Changes to a minibinder against a bis(5'-nucleosyl)-tetraphosphatase

The target was bis(5'-nucleosyl)-tetraphosphatase [asymmetrical] from Phycisphaerae.

Target sequence: MKTERSAGFIIFRNSSAGERLFLLLDYGSHWDYPKGHVEAGEDDLTAARRELVEESGITQVKLVPGFAQEISYIFRGRRGGLIQKSVVFFLAEVESDQITLSHEHVGFAWLNAQTASRRVSYANARSVLTAAIKHLDDGGPNLFDSPI

Starting binder sequence: MKIFFEEIKDKKIREEIEEIIKKFKASNYEELFEILLSYGFDSLALQNVDGKWFLADKSKFED

Co-folded model of the target and the binder:
């Protein structure tokens, strides 16, 4: 079975009203977080940053520490063989709402958590968003909540 | 073996999947997925989300 790996970001900003807004890109057939394939010799975070720039024009982020959420799935590829794909999502905050789309994307949206969840409502995408919100609400890693 | 397919909205497709699951006592999720592909369900993907297995339309997250 062939394997593929992608990396991407859950990107959020805080609105003037204090609400978290998450970035989704319109791929034409579906909405998703910015992500793309990890190239040979490239680590996951480098790939995620490169793809974020390419797809959205975002060059500056505040990486949220302690968050890396992986999803996996299996599908039949174009050549008829099975592909096992994994995707890692990092979490990052931006200060600006400015987006410069690549020609591959139809549009973008900044959405609150509830609306973003409905827009990408497949099991993997919802699970990652839920994990990101929990991580942000808990104040990051378990350093303060887990007296080991 | 428990598999979730509520995200497959076509009722006829869901009923066919249920019949295949009932008929073929697959020993693992990959075997079941390959059986479904052999019936022509080429647009499916098999997701693992926190140890739970879901069938989905691959067009919802693949180019």
């Amino acid at each position: 079975m062939k394997t593929e790996r992608s990396a991407g970001f859950i990107i959020f900003r805080n609105s003037s009203a204090g609400e978290r807004l998450f970035l989704l890109l319109d791929y034409g057939s579906h909405w998703d977080y910015p992500k793309g394939h990890v190239e040979a010799g490239e680590d996951d975070l480098t790939a995620a940053r490169r793809e974020l720039v390419e797809e959205s024009g975002i060059t500056q982020v505040k990486l949220v520490p302690g968050f890396a959420q992986e999803i996996s799935y299996i599908f039949r590829g174009r050549r008829g063989g099975l592909i096992q794909k994994s995707v890692v999502f990092f979490l990052a905050e931006v200060e600006s709402d400015q987006i410069t789309l690549s020609h591959e994307h139809v549009g973008f949206a900044w959405l609150n958590a509830q609306t973003a969840s409905r827009r990408v409502s497949y099991a993997n995408a919802r699970s990652v968003l839920t994990a990101a919100i929990k991580h942000l609400d808990d104040g990051g890693p378990n350093l303060f909540d887990s007296p080991i | 073996m428990k598999i979730f397919f509520e995200e497959i909205k076509d009722k006829k497709i869901r009923e066919e999947i249920e019949e295949i699951i009932k008929k073929f006592k697959a020993s693992n999720y990959e075997e079941l997925f390959e059986i479904l592909l052999s019936y022509g369900f080429d647009s499916l993907a098999l997701q693992n989300v926190d140890g739970k297995w879901f069938l989905a339309d691959k067009s919802k997250f693949e180019d």

All structures and binding effects here were predicted by computer, not measured.

The first step was F61R. The binder's loop residue F61 rested against the target's Y73 and Y122. With this change, the starting design was predicted to be by far the better binder, and it remained the working design. The variant could not be placed reliably on the target. A charged, flexible arginine was probably a poor substitute for a nonpolar ring among tyrosines.

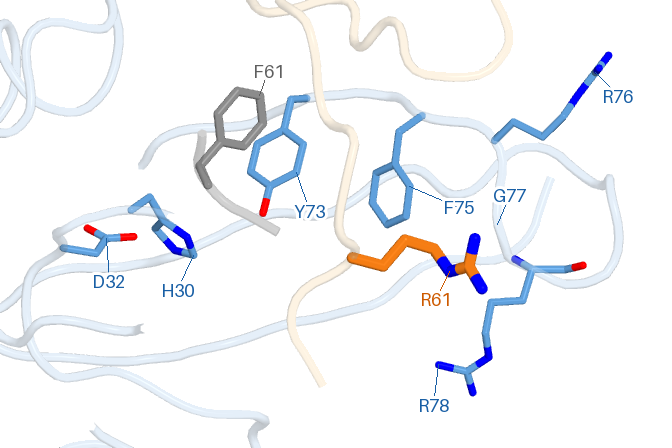
F61R overlaid on the earlier pose, with the old side chain gray, the new one orange and target residues, including Y73, F75 and R76, blue. Here and below, any dashes link polar atoms that lie close in one sampled model; the discussion ignores those that don't recur across predictions.

Next came E7T+E34F. The binder's E7, in a loop, touched the target's Y122 and hydrogen-bonded to its A123 backbone, while E34, in the second helix, met the target's L82. The pair seemed not to matter for predicted binding and was not kept. T7 only grazed the target's S121, and F34 found no lasting partner. A new salt bridge from the binder's E6 to the target's R126 may have helped offset the losses.

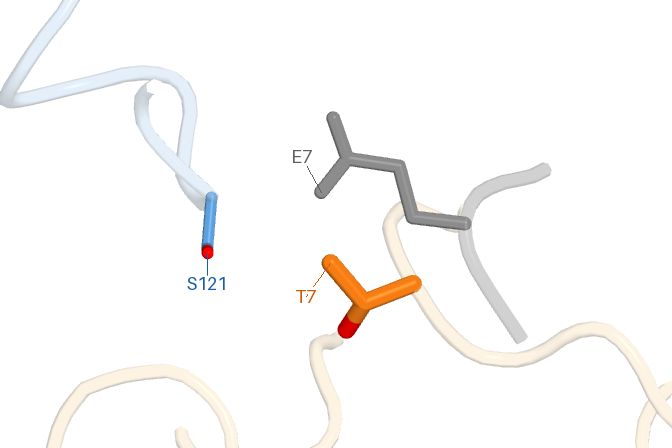
E7T near the target's S121, with the old binder overlaid on the new pose.

Q47V changed the binder's first strand, where Q47 lay against the target's Y73 and N124 and hydrogen-bonded to the latter. Predicted binding afterward was stronger, and the variant became the working design. V47 kept only Y73, but the binder's V49 moved from the target's A123 to I71, and its E62 gained a salt bridge with the target's K35. Valine favors strands, and its compact, nonpolar shape probably let the binder settle closer.

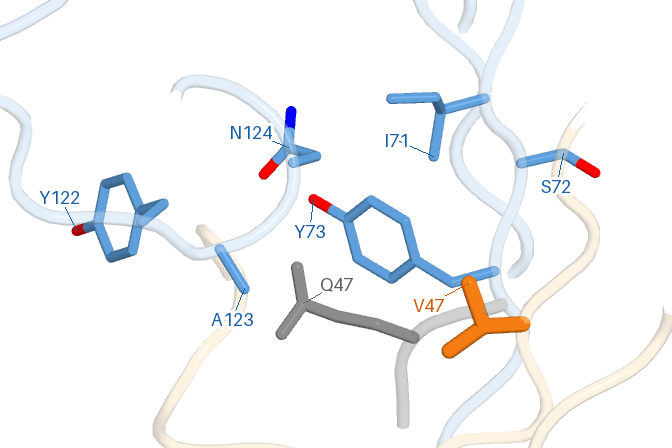
Q47V among the target's I71, Y73 and N124.

K58N+S59L altered the binder's C-terminal loop. K58 leaned on the target's F75 and hydrogen-bonded to its R76 backbone, while S59 just brushed the target's Y122. Placed in the working design, the pair shifted predicted binding very unfavorably and was dropped. No dependable bound arrangement emerged, and this step alone could not show which change was responsible.

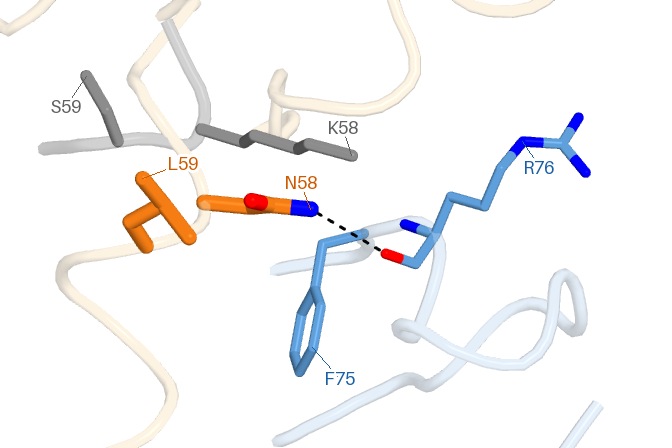
K58N+S59L with the target's F75 and R76.

The fifth step was F61R+E62G. The binder's F61 now touched the target's Y73 and N124. Its E62 paired with the target's K35, touched Y122 and bonded through its backbone to Y73, though it sat near the like-charged D32. The result was a large predicted regression from the working design, and the pair was discarded. The model could not settle on a complex, in keeping with the earlier result for F61R alone.

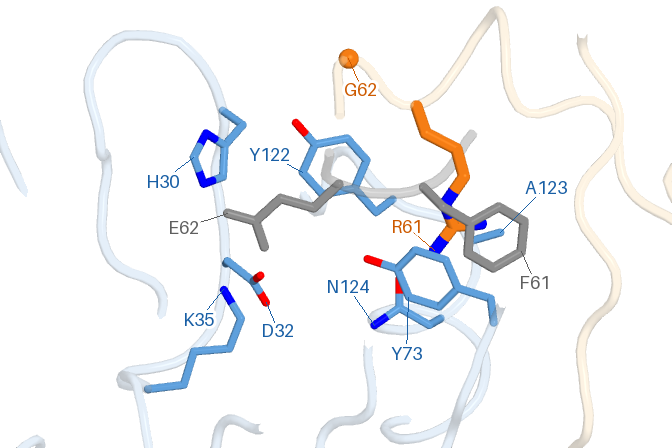
F61R+E62G overlaid on the earlier pose, near the target's K35, Y73, Y122 and N124.

D50N+K60Y changed two loop residues. The binder's D50 lightly touched the target's Q69 and E70, and K60 shared a backbone hydrogen bond with the target's A123. Against this variant, the working design was predicted to be the better binder and stayed. N50 bonded to the target's Q69, while Y60 lay against Y122 in place of the A123 bond. The binder's E34 and L46 also lost side-chain contacts. The bulky ring may have displaced the loop, though neither change was isolated.

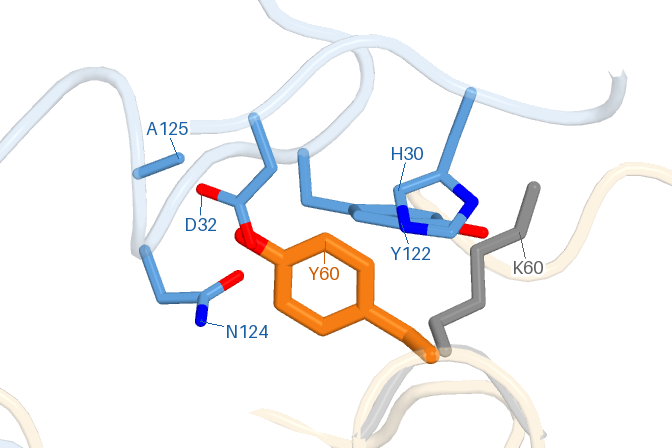
K60Y near the target's H30, Y122 and N124, with the old binder overlaid on the new pose.

S59L was then tried alone, at a loop serine that only skimmed the target's Y122. It seemed to hurt predicted binding badly and was not kept. The binder had no convincing placement, so this change could have accounted for the K58N+S59L result by itself. So faint a contact did not explain the loss; perhaps the loop needed a small or polar residue to hold its shape.

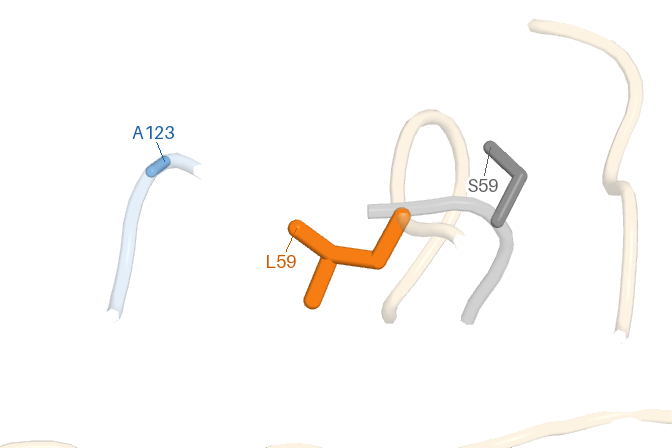
S59L with the target's A123.

K60G removed the side chain from the binder residue whose backbone bonded to the target's A123. Predicted binding was much weaker, and the change was dropped. The G60 backbone bonded to the target's Y122 instead. The binder's E62 lost the target's K35, its V49 lost I71 and its K58 lost F75. Glycine's flexibility probably let the loop slip, and as with tyrosine here, the A123 bond disappeared.

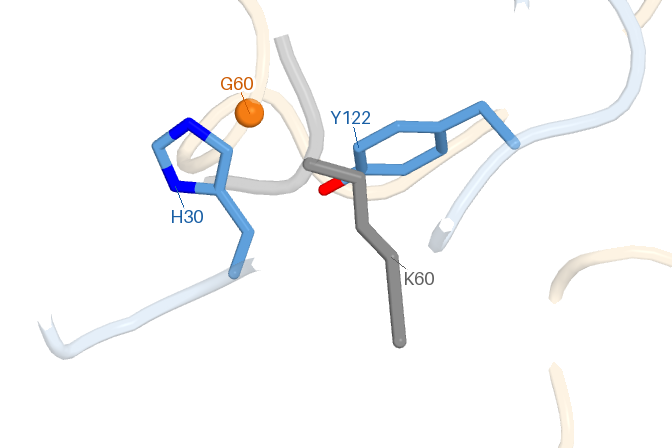
K60G near the target's H30 and Y122, with the old binder overlaid on the new pose.

E30K+E62Q followed. The binder's E30, in the second helix, had no consistent partner, while E62 formed the salt bridge with the target's K35. In the working design, the pair shifted predicted binding unfavorably and was set aside. K30 hardly reached the target's M1. Q62 kept the target's Y73 and Y122 and added a backbone bond to K85, but held K35 by a neutral hydrogen bond. Losing the charge pair may have outweighed any relief near the target's D32, although E30K could have contributed.

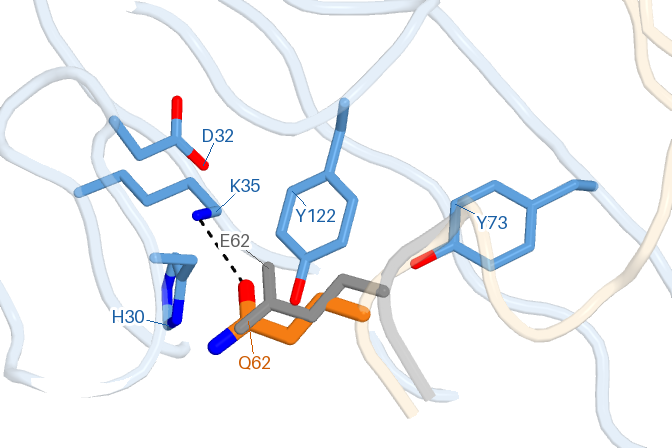
E62Q among the target's D32, K35, Y73 and Y122.

The tenth step was K58Y+F61Y. The binder's K58 contacted the target's F75 and R76, and its F61 contacted Y73 and N124. This was a large predicted regression, and the working design stood. No trustworthy complex was found. The added hydroxyl at position 61 may have fit poorly in a snug site, but the new bulk at 58 was also a possible cause.

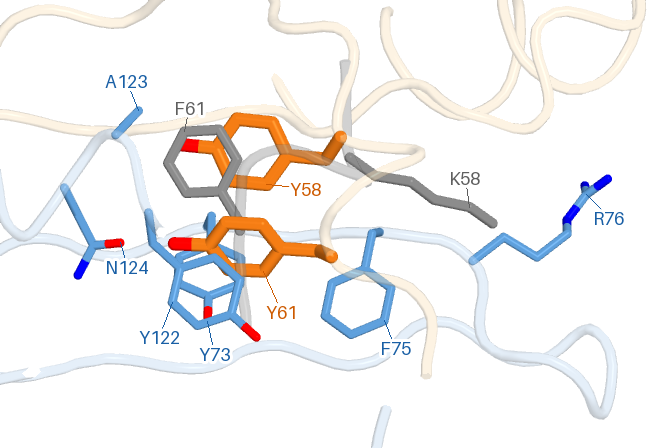
K58Y+F61Y overlaid on the earlier pose, near the target's Y73, F75, R76 and N124.

F33M+D63R came next. The binder's F33, in the second helix, lay against the target's I74 and F75. Its terminal D63 touched the target's F75 and bonded through its backbone to K85. With both changes, the working design was predicted to be outperformed, and the variant replaced it. M33 met the target's I74 and L82, while R63 kept the aspartate's contacts. The binder's L37 gained the target's L82, and its W53 gained I74, although its D42 lost a salt bridge to R76. Flexible methionine may have fit this nonpolar patch better, but the credit belonged to the pair.

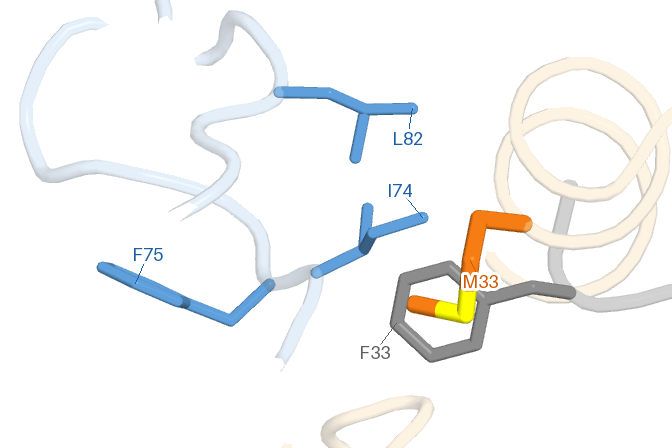
F33M with the target's I74, F75 and L82.

S59L was tried in this new background, where the binder's S59 had no regular contact with the target. The change appeared very harmful to predicted binding and was discarded. Again the binder could not be positioned with confidence, which suggested an effect on the loop's own shape.

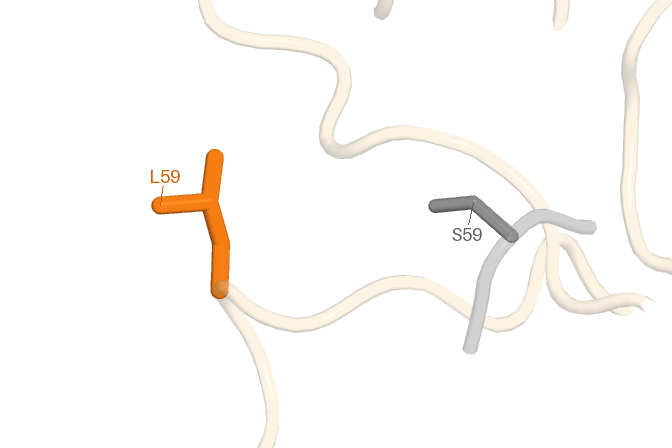
S59L overlaid on the earlier pose, with no target residue close enough to be drawn.

In E30Y+R63I, the binder's E30 started against the target's M1, and its R63 against F75, with a backbone bond to K85. Predicted binding afterward was weaker, and neither change was kept. Y30 reached the target's L82 as well as M1, and I63 preserved the arginine's contacts. The contacts therefore did not explain the decline. Replacing charged, probably exposed residues with more hydrophobic ones may have carried a cost.

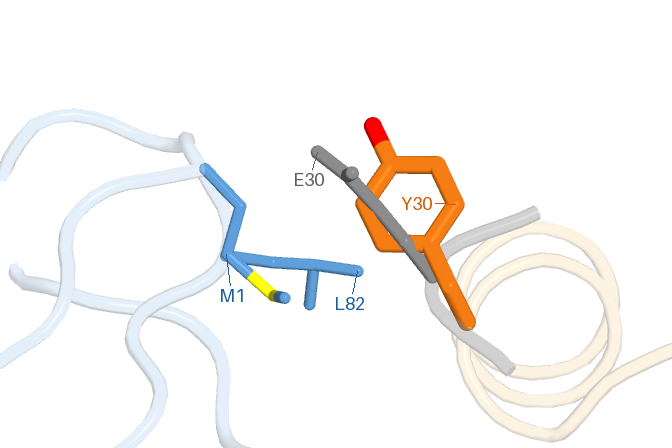
E30Y with the target's M1 and L82.

L46A+F61V shortened two side chains. The binder's L46, in the first strand, paired backbone to backbone with the target's I74, while its F61 touched the target's Y73, N124 and I148. Placed in the working design, the pair shifted predicted binding sharply for the worse and was dropped. A46 kept the strand bond, but V61 reached only Y73, and the binder's K60 lost its bond to the target's A123. Valine probably underfilled the ring's site, though L46A may also have mattered.

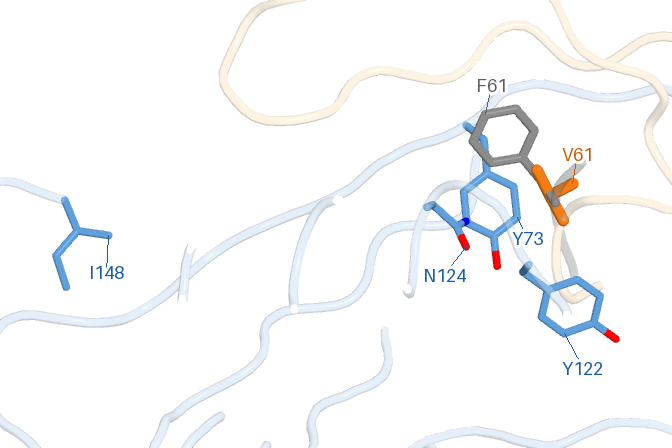
F61V among the target's Y73, Y122, N124 and I148.

The fifteenth step was Y29H+K58A. The binder's Y29, in the second helix, grazed the target's I74, and its K58 still held the target's F75 and R76. The pair was a predicted improvement and entered the working design. H29 remained marginal, A58 made no persistent contact, and the binder's W53 lost the target's I74. These contacts did not account for the gain, and neither change could be credited separately. The lysine's interactions were apparently dispensable.

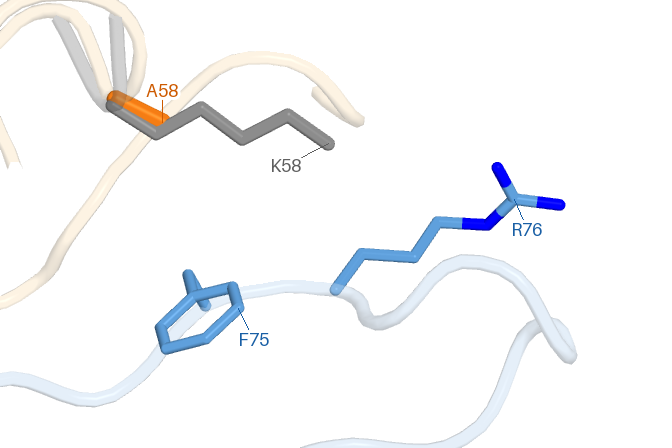
K58A with the target's F75 and R76.

E62G was then tested alone. The binder's E62 paired with the target's K35 near D32, touched Y122 and made a backbone bond to Y73. The working design was predicted to be much the better binder and was retained. G62 kept only the backbone bond. Together with the glutamine variant, this suggested that both the reach and the charge of glutamate were useful, and glycine may also have loosened the loop.

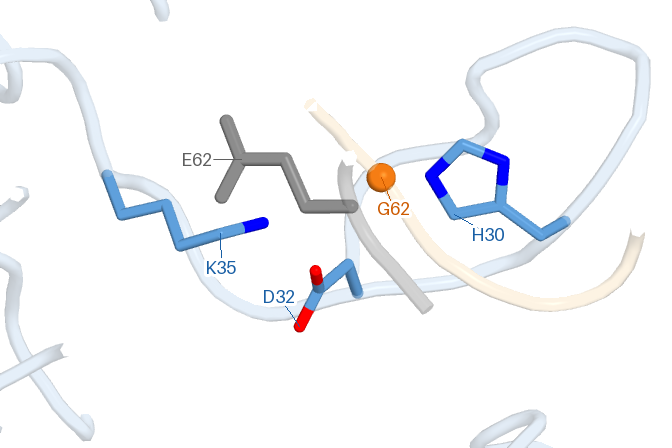
E62G near the target's H30, D32 and K35, with the old binder overlaid on the new pose.

E34N+V47E changed the binder's helical E34, which met the target's L82, and its strand residue V47, which met the target's Y73. The pair seemed to hurt predicted binding greatly and was not kept. N34 scarcely reached L82, while E47 kept Y73, touched the target's Y122 and hydrogen-bonded to A123 and N124. The binder shifted, its V49 losing the target's I71, its D50 losing Q69 and its K60 losing A123. Like the original glutamine, a long polar residue at 47 may have drawn the strand toward N124 at the expense of a better fit, though E34N was not separately tested.

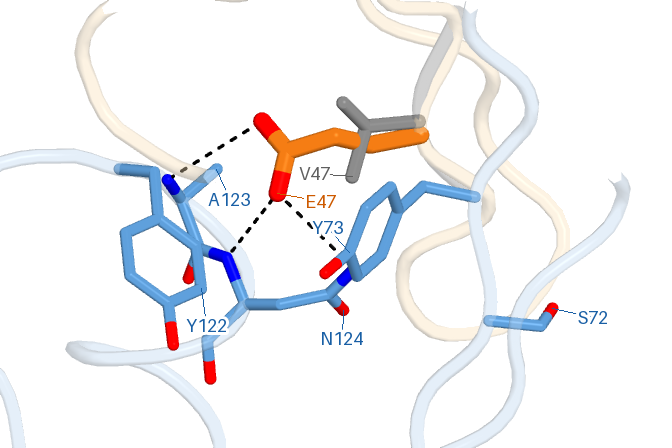
V47E among the target's Y73, Y122, A123 and N124, with the old binder overlaid on the new pose.

F61R was tried on the current working design, where the binder's F61 sat against the target's Y73 and N124. Predicted binding was far weaker, and the change was dropped. As before, no reliable complex formed, suggesting that the changes elsewhere had not reduced the need for this ring.

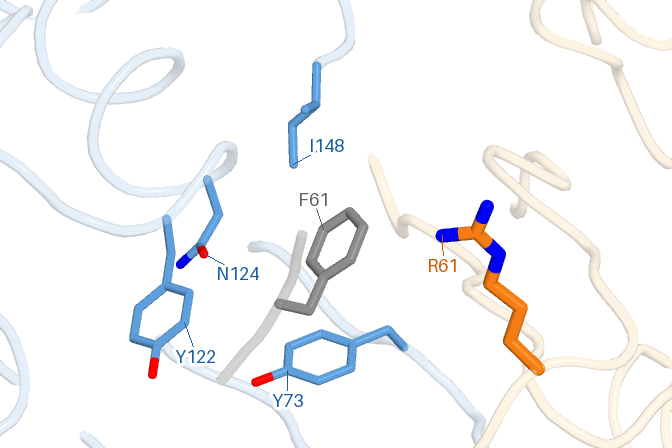
F61R overlaid on the earlier pose, near the target's Y73, Y122, N124 and I148.

The best design overall carried Y29H+F33M+Q47V+K58A+D63R. It was predicted to bind far better than the starting design, with a confidently modelled interface.

Final binder sequence: MKIFFEEIKDKKIREEIEEIIKKFKASNHEELMEILLSYGFDSLALVNVDGKWFLADASKFER

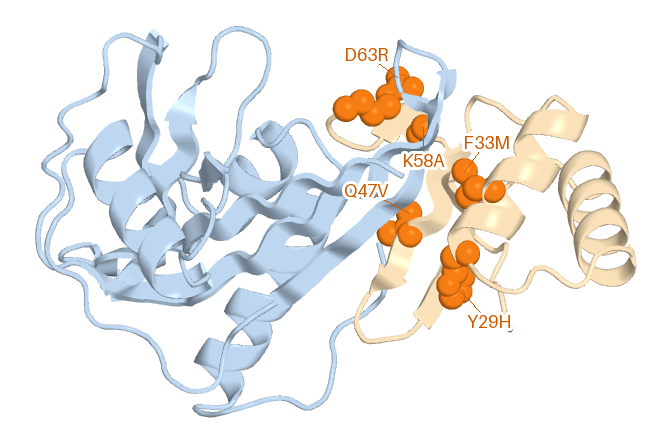
The whole final complex, with the target pale blue, the binder pale orange and side chains that differ from the start as orange spheres.

For this target, the predictions favored a binder strand paired along the target's own, with the binder's L46 and N48 bonding through their backbones to the target's I74 and S72. They favored compact nonpolar side chains on that strand, V47 against the target's Y73 and V49 against I71, with D50 bonding to the target's Q69. In the second helix, the binder's M33, E34 and L37 together covered the target's I74, R76 and L82, with flexible nonpolar side chains at 33 and 37.

The binder's C-terminal loop looked most demanding. The predictions favored phenylalanine at 61 against the target's Y73 and N124, glutamate at 62 for the target's K35, lysine at 60 with its backbone bonded to the target's A123, and serine retained at 59. Alanine at 58 and arginine at 63, the latter beside the target's F75, were favored only as parts of paired changes. The predictions argued against arginine at 61, leucine at 59, glycine at 60 or 62, and probably long polar side chains at 47. Added contacts alone did not ensure better predicted binding, particularly when the strand or loop lost its seating.